Fitting a minibinder to the helical face of HPr

How does a small helical protein cover an oily patch while accommodating the polar groups and positive charges around it? That is the problem posed by this site on a bacterial HPr family phosphocarrier protein.

The target sequence: MSELRAEVEVINKLGLHARAAGLLVKRAQEFKDAELHLSKDGYEVNGKSIMGVLTLAAAKGEKVLIRTSGNQAKELLDAMCKLFAAKFNEPE

The starting minibinder, 68 residues long: SNLEQEFYNIADRIFERYLAAEEAEDGQEGIKRAKEALKEAQDRIQELSPQLGAIIDDLIDFLDEELQ

In silico complex, binder last:
């Protein structure tokens, strides 16, 4: 399976802090037949790892590259893009 | 360091178990157990890495917010 990619911007005020990161990982874990990697400034983490996502430390205004692969790669990519666009369901 | 990586992996596994337990009929007990496990991990990592310690504190705070 080939890798799919999308670039997103962090638009929620608090960025990928614990609550947003927890939601991201929880959503990503639902796609068992896909892999997820997130990168910022050349630093890449496993997007299904809560410690990985938190150490990425993506802040509002920063760009994140999303890479997915596997049988559910497209579905996972769409889900991740939706979460970023929805500000991780945060009011601001 | 190898010790920092071991704690990193432990916190990841605790969170994965929390996610599985959250779907259980008594999800509040699962959240409580994950918080207690993170506190035990924090006690062991506090000397090694202030940065990892702070991240684990943030996770503990998140789980506290999820408790009723």
């Amino acid at each position: 399976m080939s890798e799919l990619r999308a670039e997103v911007e962090v638009i929620n005020k608090l960025g990928l802090h614990a609550r947003a990161a927890g939601l991201l990982v929880k959503r990503a874990q639902e796609f068992k037949d896909a892999e997820l990697h997130l990168s910022k400034d050349g630093y890449e983490v496993n997007g299904k790892s809560i410690m990985g996502v938190l150490t990425l430390a993506a802040a509002k205004g920063e760009k994140v590259l999303i890479r997915t692969s596997g049988n559910q790669a497209k579905e996972l990519l769409d889900a991740m893009c939706k979460l970023f666009a929805a500000k991780f369901n945060e009011p601001e | 360091s190898n010790l920092e990586q071991e704690f990193y992996n432990i916190a990841d596994r605790i969170f994965e178990r929390y996610l599985a337990a959250e779907e259980a009929e008594d999800g509040q007990e699962g959240i409580k157990r994950a918080k207690e496990a993170l506190k035990e991990a924090q006690d062991r990592i506090q000397e090694l890495s202030p940065q990892l310690g702070a991240i684990i504190d943030d996770l503990i705070d998140f789980l506290d917010e999820e408790l009723q």

The structures and the verdicts on each mutation are computer predictions, with nothing measured in a laboratory.

The target's Ile50, Met51 and Leu54 form the patch, with its Ser49, Arg19 and Lys26 nearby. The binder meets them with its first and third helices. Each round mutates the parent sequence, meaning the best design so far. Residues belong to the binder unless marked as the target's.

1. Is the predicted effect of asparagine in place of Asp12 and glycine in place of Glu16 enhancing, neutral or detrimental? Strongly detrimental. In the first helix, Asn12 keeps the hydrogen bonds to target Ser49 and the backbone of target Ile50 and Met51, but loses aspartate's charge and its packing against that serine. Gly16 gives up a faint contact with target Gln29. Weaker hydrogen bonds or a helix loosened by glycine could be responsible.

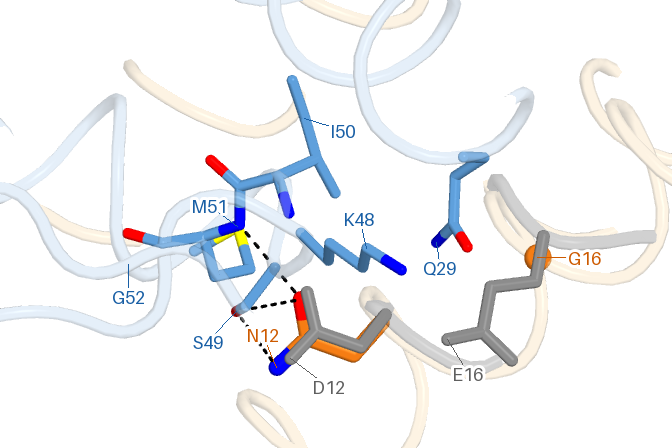
Asparagine in place of Asp12 and glycine in place of Glu16, with old side chains gray, new ones orange, and target residues including Gln29, Ser49, Ile50 and Met51 blue. Throughout, dashed lines are the polar contacts of just the one model drawn; the text counts only contacts that most of the models share.

2. With leucine in place of Ala11, aspartate in place of Glu22 and leucine in place of Phe62, is modelled binding tighter or looser than the parent sequence's? Much looser. Ala11 originally lies against target Met51, Glu22 pairs with target Lys26, and Phe62 rests on target Arg19. The variant cannot be placed reliably, so crowding at 11 and a shortened reach at 22 are only possibilities.

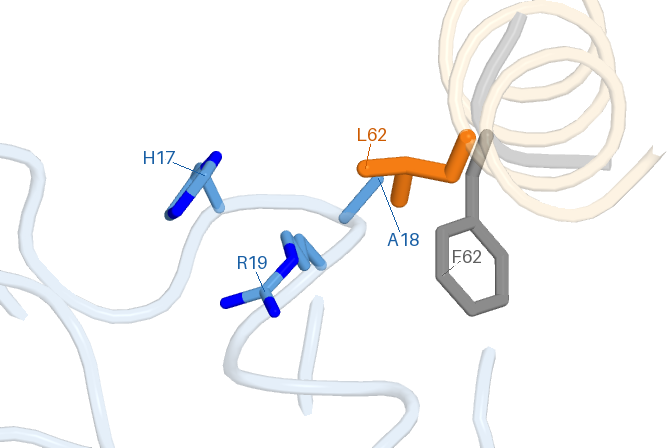
Leucine in place of Phe62, overlaid on the parent's pose near target His17, Ala18 and Arg19.

3. Should we expect a stronger or weaker binder with arginine in place of Glu16, phenylalanine in place of Glu22 and asparagine in place of Asp58? A far weaker one. Phenylalanine cannot form Glu22's salt bridge to target Lys26, while Glu16 and Asp58 only graze the target. No dependable complex emerges, but shedding negative charge plausibly suits this lysine- and arginine-edged site poorly.

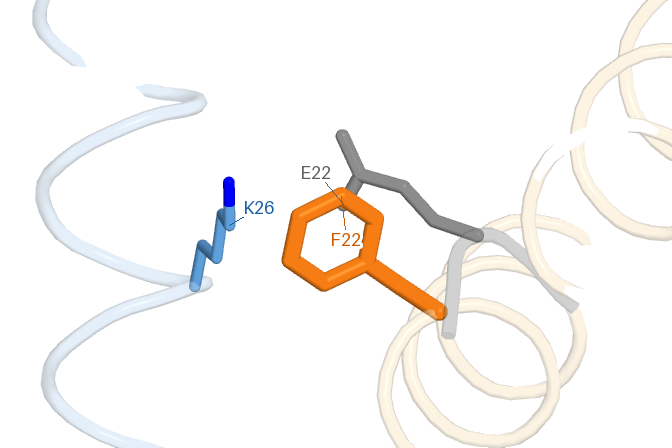
Phenylalanine in place of Glu22, beside target Lys26.

4. How is predicted affinity affected by serine in place of Gln46, proline in place of Glu47, arginine in place of Gln51 and leucine in place of Phe62? It is greatly enhanced, and this becomes the parent sequence. Positions 46 and 47, in the second helix, have no lasting target contact before or after. In the third, Arg51 newly brushes target Thr55, and Leu62 takes over the packing against target Arg19. These modest changes do not explain so large a gain. Leu62 also appears in round 2, so a losing combination need not condemn each member.

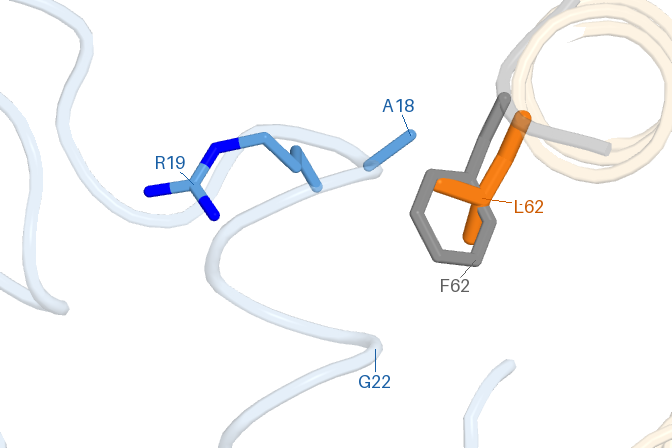
Leucine in place of Phe62, with target Ala18, Arg19 and Gly22.

5. Does computed binding tighten or loosen with isoleucine in place of Glu4, arginine in place of Gln5 and serine in place of Tyr8? It tightens, and all three carry forward. Positions 4 and 5 stay off the interface. Ser8 loses tyrosine's hydrogen bond to the backbone of target Gly52 and only skims target Met51, but Ile56 now packs against that methionine and Arg51 hydrogen-bonds to the backbone of target Thr55. Removing the bulky ring may let the third helix settle closer.

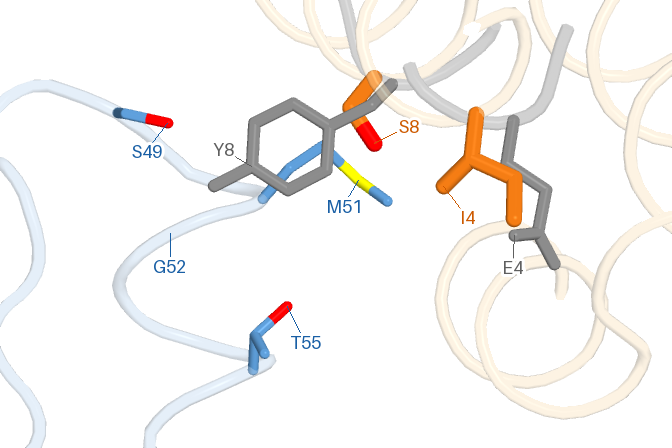
Serine in place of Tyr8 and isoleucine in place of Glu4, with target Met51, Gly52 and Thr55.

6. Which describes the prediction for serine in place of Leu19 and alanine in place of Glu66, a stronger binder or a weaker one? A weaker one. Ser19 still meets target Lys26, as Phe15 now does, while Ala66 loses a light touch on target Arg19. Serine may cover the lysine's hydrocarbon stem less well, and the missing acid may also matter.

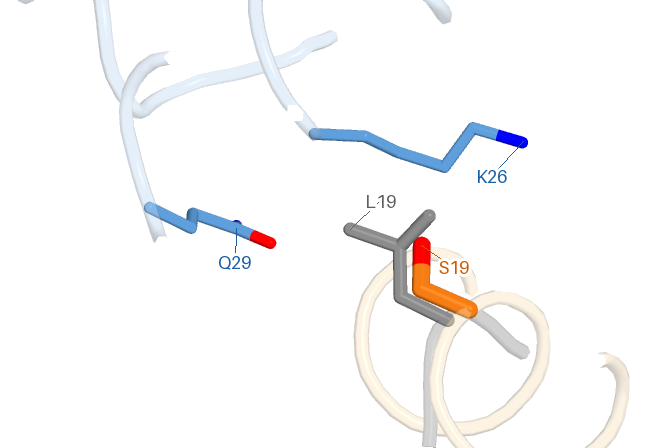
Serine in place of Leu19, near target Lys26 and Gln29.

7. Do tyrosine in place of Phe15 and tryptophan in place of Leu19 enhance modelled affinity, preserve it or harm it? They harm it severely. In the parent sequence, Phe15 nestles among target Gly22, Val25 and Ile50, with Leu19 a helical turn away. The variant's position is uncertain, but the larger side chains may overfill this space.

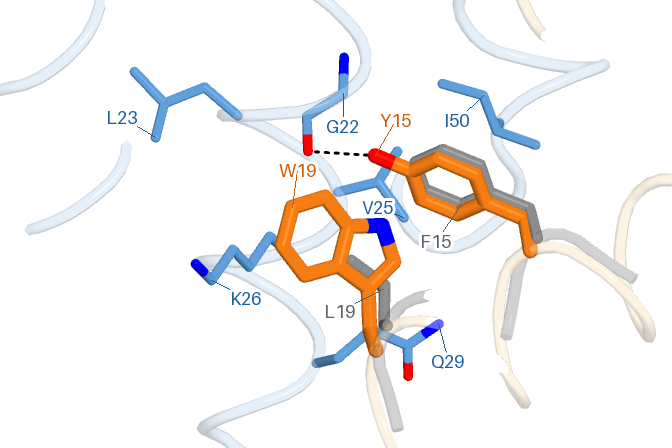
Tyrosine in place of Phe15 and tryptophan in place of Leu19, with target Gly22, Val25, Lys26 and Ile50.

8. Is a tighter or looser hold expected from proline in place of Asp12, alanine in place of Ile55 and serine in place of Asp58? Far looser, with no trustworthy bound arrangement. Proline cannot reproduce Asp12's hydrogen bonds and tends to break helices, while alanine offers little of the bulk Ile55 sets against target Met51 and Leu54. Either could undermine the interface.

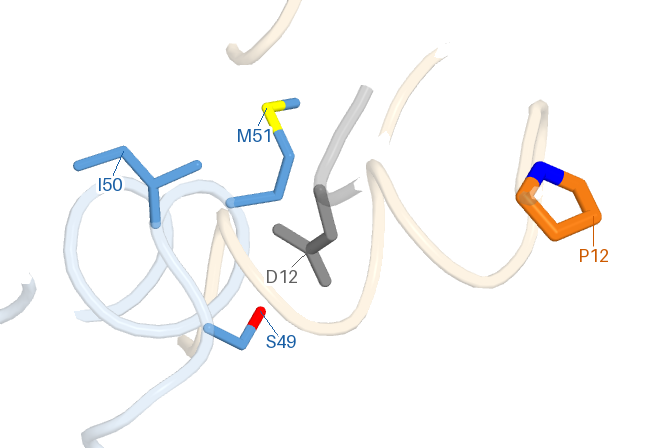
Proline in place of Asp12, overlaid on the parent's pose beside target Ser49, Ile50 and Met51.

9. Do lysine in place of both Leu19 and Glu22 and arginine in place of Leu52 make a stronger or weaker predicted binder? A much weaker one. Leu19 and Glu22 normally engage target Lys26, and Leu52 skirts target Met51 and Thr55. Repulsion between the new lysines and the target's is a reasonable inference, though the new contacts are unresolved.

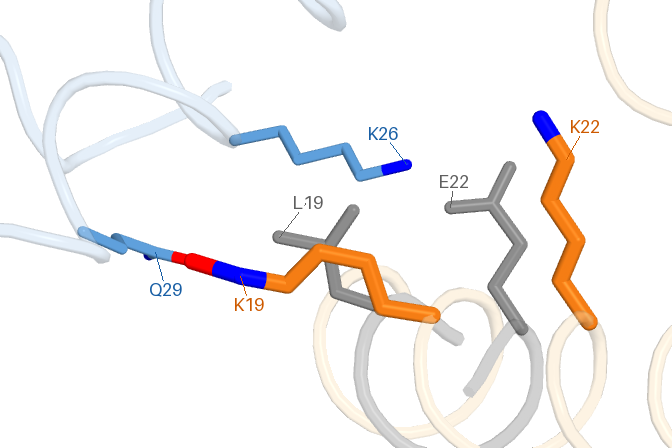
Lysine in place of both Leu19 and Glu22, near target Lys26 and Gln29.

10. What happens to computed affinity with serine in place of Asp12, glutamine in place of Arg51, lysine in place of Leu52 and glutamate in place of Asp64? It falls sharply. Ser12 touches target Met51 but loses aspartate's hydrogen bonds, Gln51 releases target Thr55, and Phe15 leaves target Gly22 and Val25. New contacts, including Lys52 with target Met51 and Glu16 with target Ile50, apparently cannot compensate. Position 64 remains outside the interface.

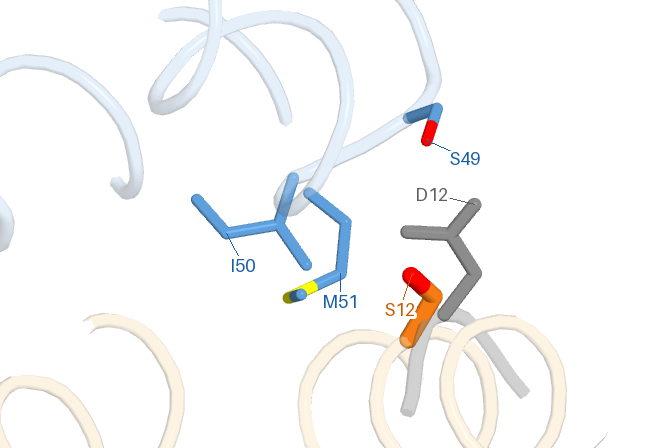
Serine in place of Asp12, with target Ser49, Ile50 and Met51.

11. Relative to the parent sequence, is predicted binding tighter or looser with glutamine in place of Arg5, tyrosine in place of Ser8 and phenylalanine in place of Leu62? Much looser. All three restore starting residues. Tyr8 presses against target Met51 and Thr55, while Phe62 keeps target Arg19 but lacks the contact Leu62 now has with target Ala18. This fits a preference for smaller residues at 8 and 62 without isolating either.

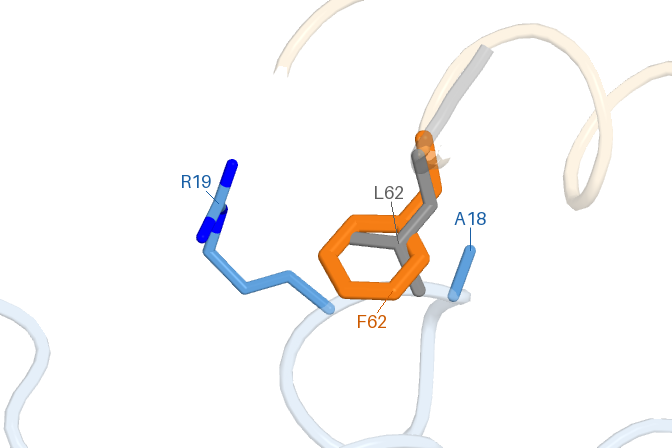
Phenylalanine in place of Leu62, beside target Ala18 and Arg19.

12. Are isoleucine in place of Asp12 and tyrosine in place of Leu62 expected to strengthen or weaken binding? To weaken it greatly. The complex is too uncertain to read, but isoleucine cannot accept Asp12's hydrogen bonds, and tyrosine may be too bulky where leucine fits against target Ala18 and Arg19.

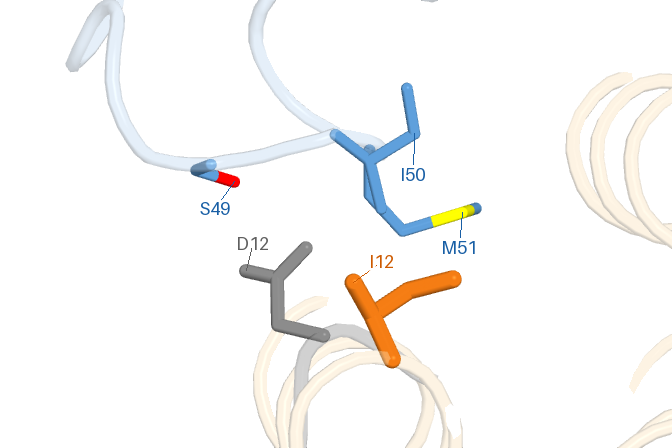
Isoleucine in place of Asp12, overlaid on the parent's pose near target Ser49, Ile50 and Met51.

13. Is the modelled effect of phenylalanine in place of Leu19, glutamine in place of Ile55 and tyrosine in place of Leu59 enhancing, neutral or detrimental? Highly detrimental. Ile55 and Leu59 together cover target Ile50, Met51 and Leu54. A polar amide and a large ring probably spoil that oily fit, although without a credible structure the change beside target Lys26 could share the blame.

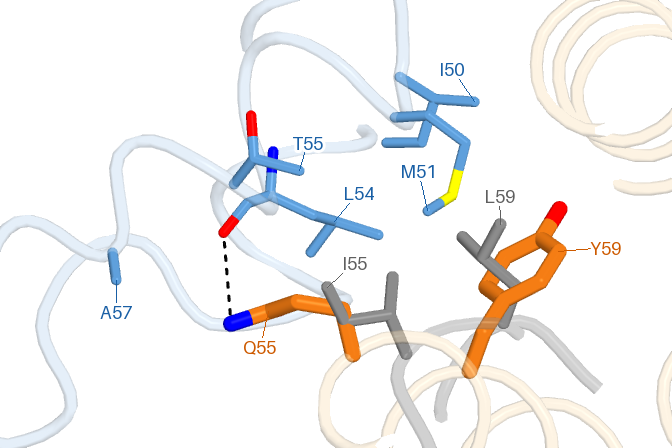
Tyrosine in place of Leu59 and glutamine in place of Ile55, with target Ile50, Met51 and Leu54.

14. Does the predicted grip tighten or loosen with leucine in place of Phe15, lysine in place of Leu19, valine in place of Ile55 and isoleucine in place of Leu62? It loosens drastically, leaving no convincing placement. Each original side chain lies against the target. Shrinking or reshaping them may leave gaps even when they stay hydrophobic, and Lys19 may repel target Lys26.

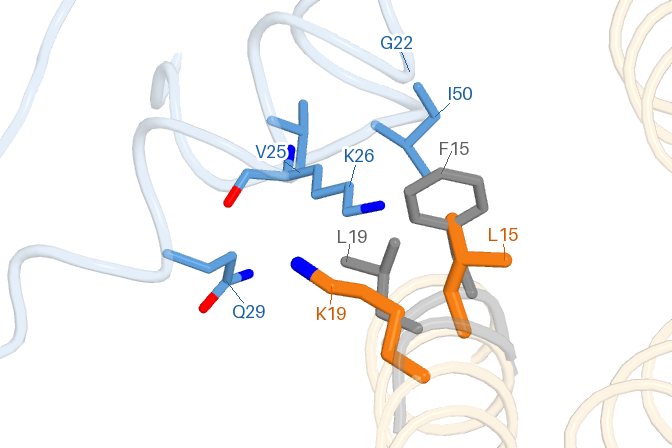
Leucine in place of Phe15 and lysine in place of Leu19, overlaid on the parent's pose with target Gly22, Val25, Lys26 and Ile50.

15. Is the computed binder stronger or weaker with valine in place of Asp12, aspartate in place of Leu19 and lysine in place of Arg51? Far weaker. Valine cannot supply aspartate's hydrogen bonds, and Asp19 offers target Lys26 an opposite charge but little nonpolar surface. Both may contribute, and the geometry is too doubtful to say whether Lys51 still reaches target Thr55.

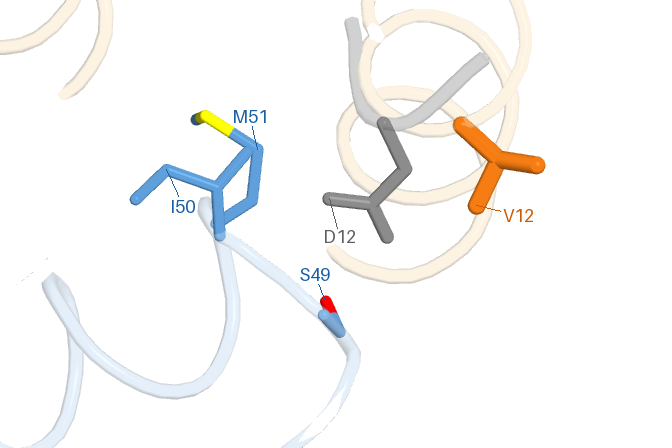
Valine in place of Asp12, overlaid on the parent's pose with target Ser49, Ile50 and Met51.

16. Are histidine in place of Leu52 and valine in place of Ile60 enhancing, neutral or detrimental for predicted affinity? Enhancing, and both join the parent sequence. His52 only grazes target Met51 and Thr55, as leucine does, and position 60, also in the third helix, makes no persistent target contact either way. The contacts leave this gain unexplained.

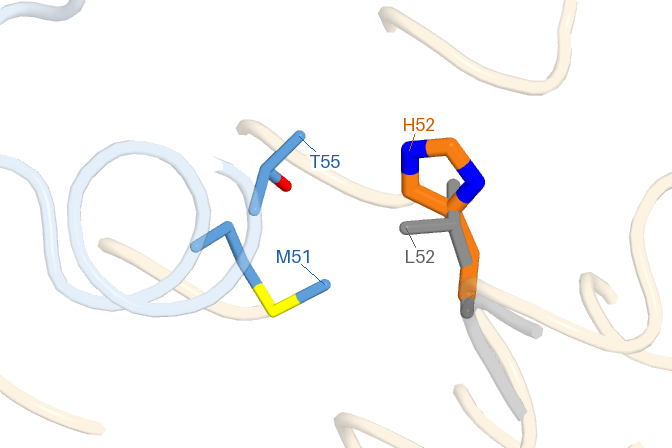
Histidine in place of Leu52, near target Met51 and Thr55.

17. With tryptophan in place of Ser8, isoleucine in place of His52 and tyrosine in place of Glu65, is modelled binding tighter or looser? Much looser. In this parent sequence, Ser8 rests against target Met51 and Glu65 forms a salt bridge with target Arg19. Trp8 adds contact with target Gly52, but Tyr65 loses the bridge, Ile52 no longer brushes target Thr55, and Arg51 stops packing against it. The large ring may wedge the partners apart, compounding the lost charge pair.

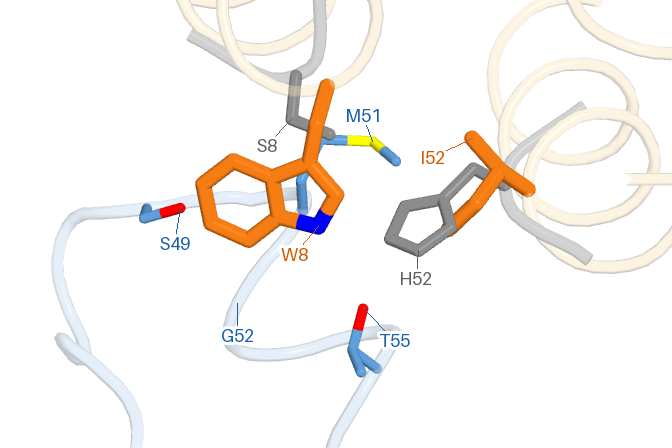
Tryptophan in place of Ser8 and isoleucine in place of His52, with target Met51, Gly52 and Thr55.

18. Which is predicted for aspartate in place of Phe15, leucine in place of Glu16 and glycine in place of Glu22, a stronger binder or a weaker one? A far weaker one. No clear binding mode appears, but putting a charge against target Val25 and Ile50 and removing the salt bridge to target Lys26 probably cost more than altering Glu16's glancing contact.

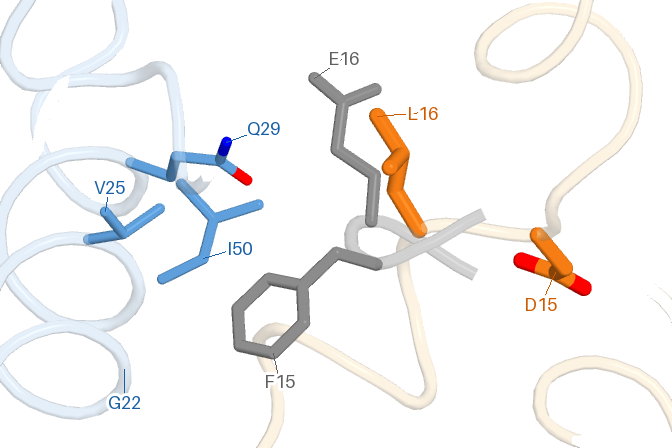
Aspartate in place of Phe15 and leucine in place of Glu16, overlaid on the parent's pose with target Gly22, Val25, Gln29 and Ile50.

The best design comes from round 16 and also carries the mutations of rounds 4 and 5. Its interface is modelled with confidence, and it is predicted to bind far better than the start.

Its sequence: SNLIREFSNIADRIFERYLAAEEAEDGQEGIKRAKEALKEAQDRISPLSPRHGAIIDDLVDLLDEELQ

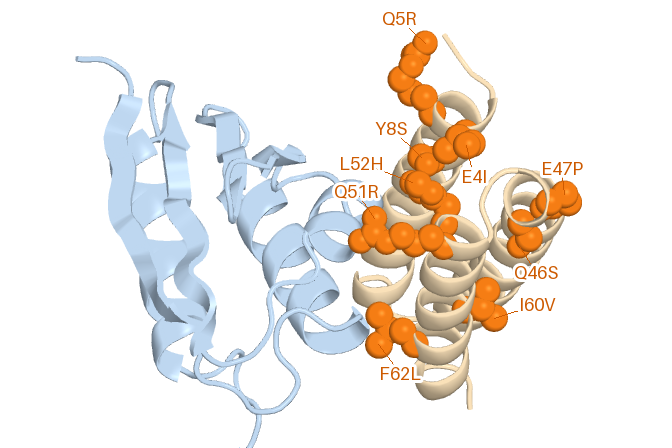
The whole final complex, with the target pale blue, the binder pale orange, and side chains that differ from the start as orange spheres.

What, then, does this target want? The predictions favor a hydrophobic center: Phe15 against target Gly22, Val25 and Ile50, with Ala11, Ile55, Ile56 and Leu59 covering the patch around target Met51 and Leu54. Beside it they favor aspartate at 12, hydrogen-bonded to target Ser49 and the adjoining backbone, and arginine at 51, reaching the backbone of target Thr55. The target's basic residues are best met with both packing and opposite charge: Leu19, Glu22 and Glu23 for target Lys26, and Leu62, Glu65 and Glu66 for target Arg19.

The predictions favor a small residue at 8, and argue against aromatic rings at 8 or 62, replacing Asp12 or Phe15, shrinking Ile55, adding polarity over the oily patch, or facing target Lys26 with positive charge. Because every round combines mutations, these preferences for individual positions remain inferences.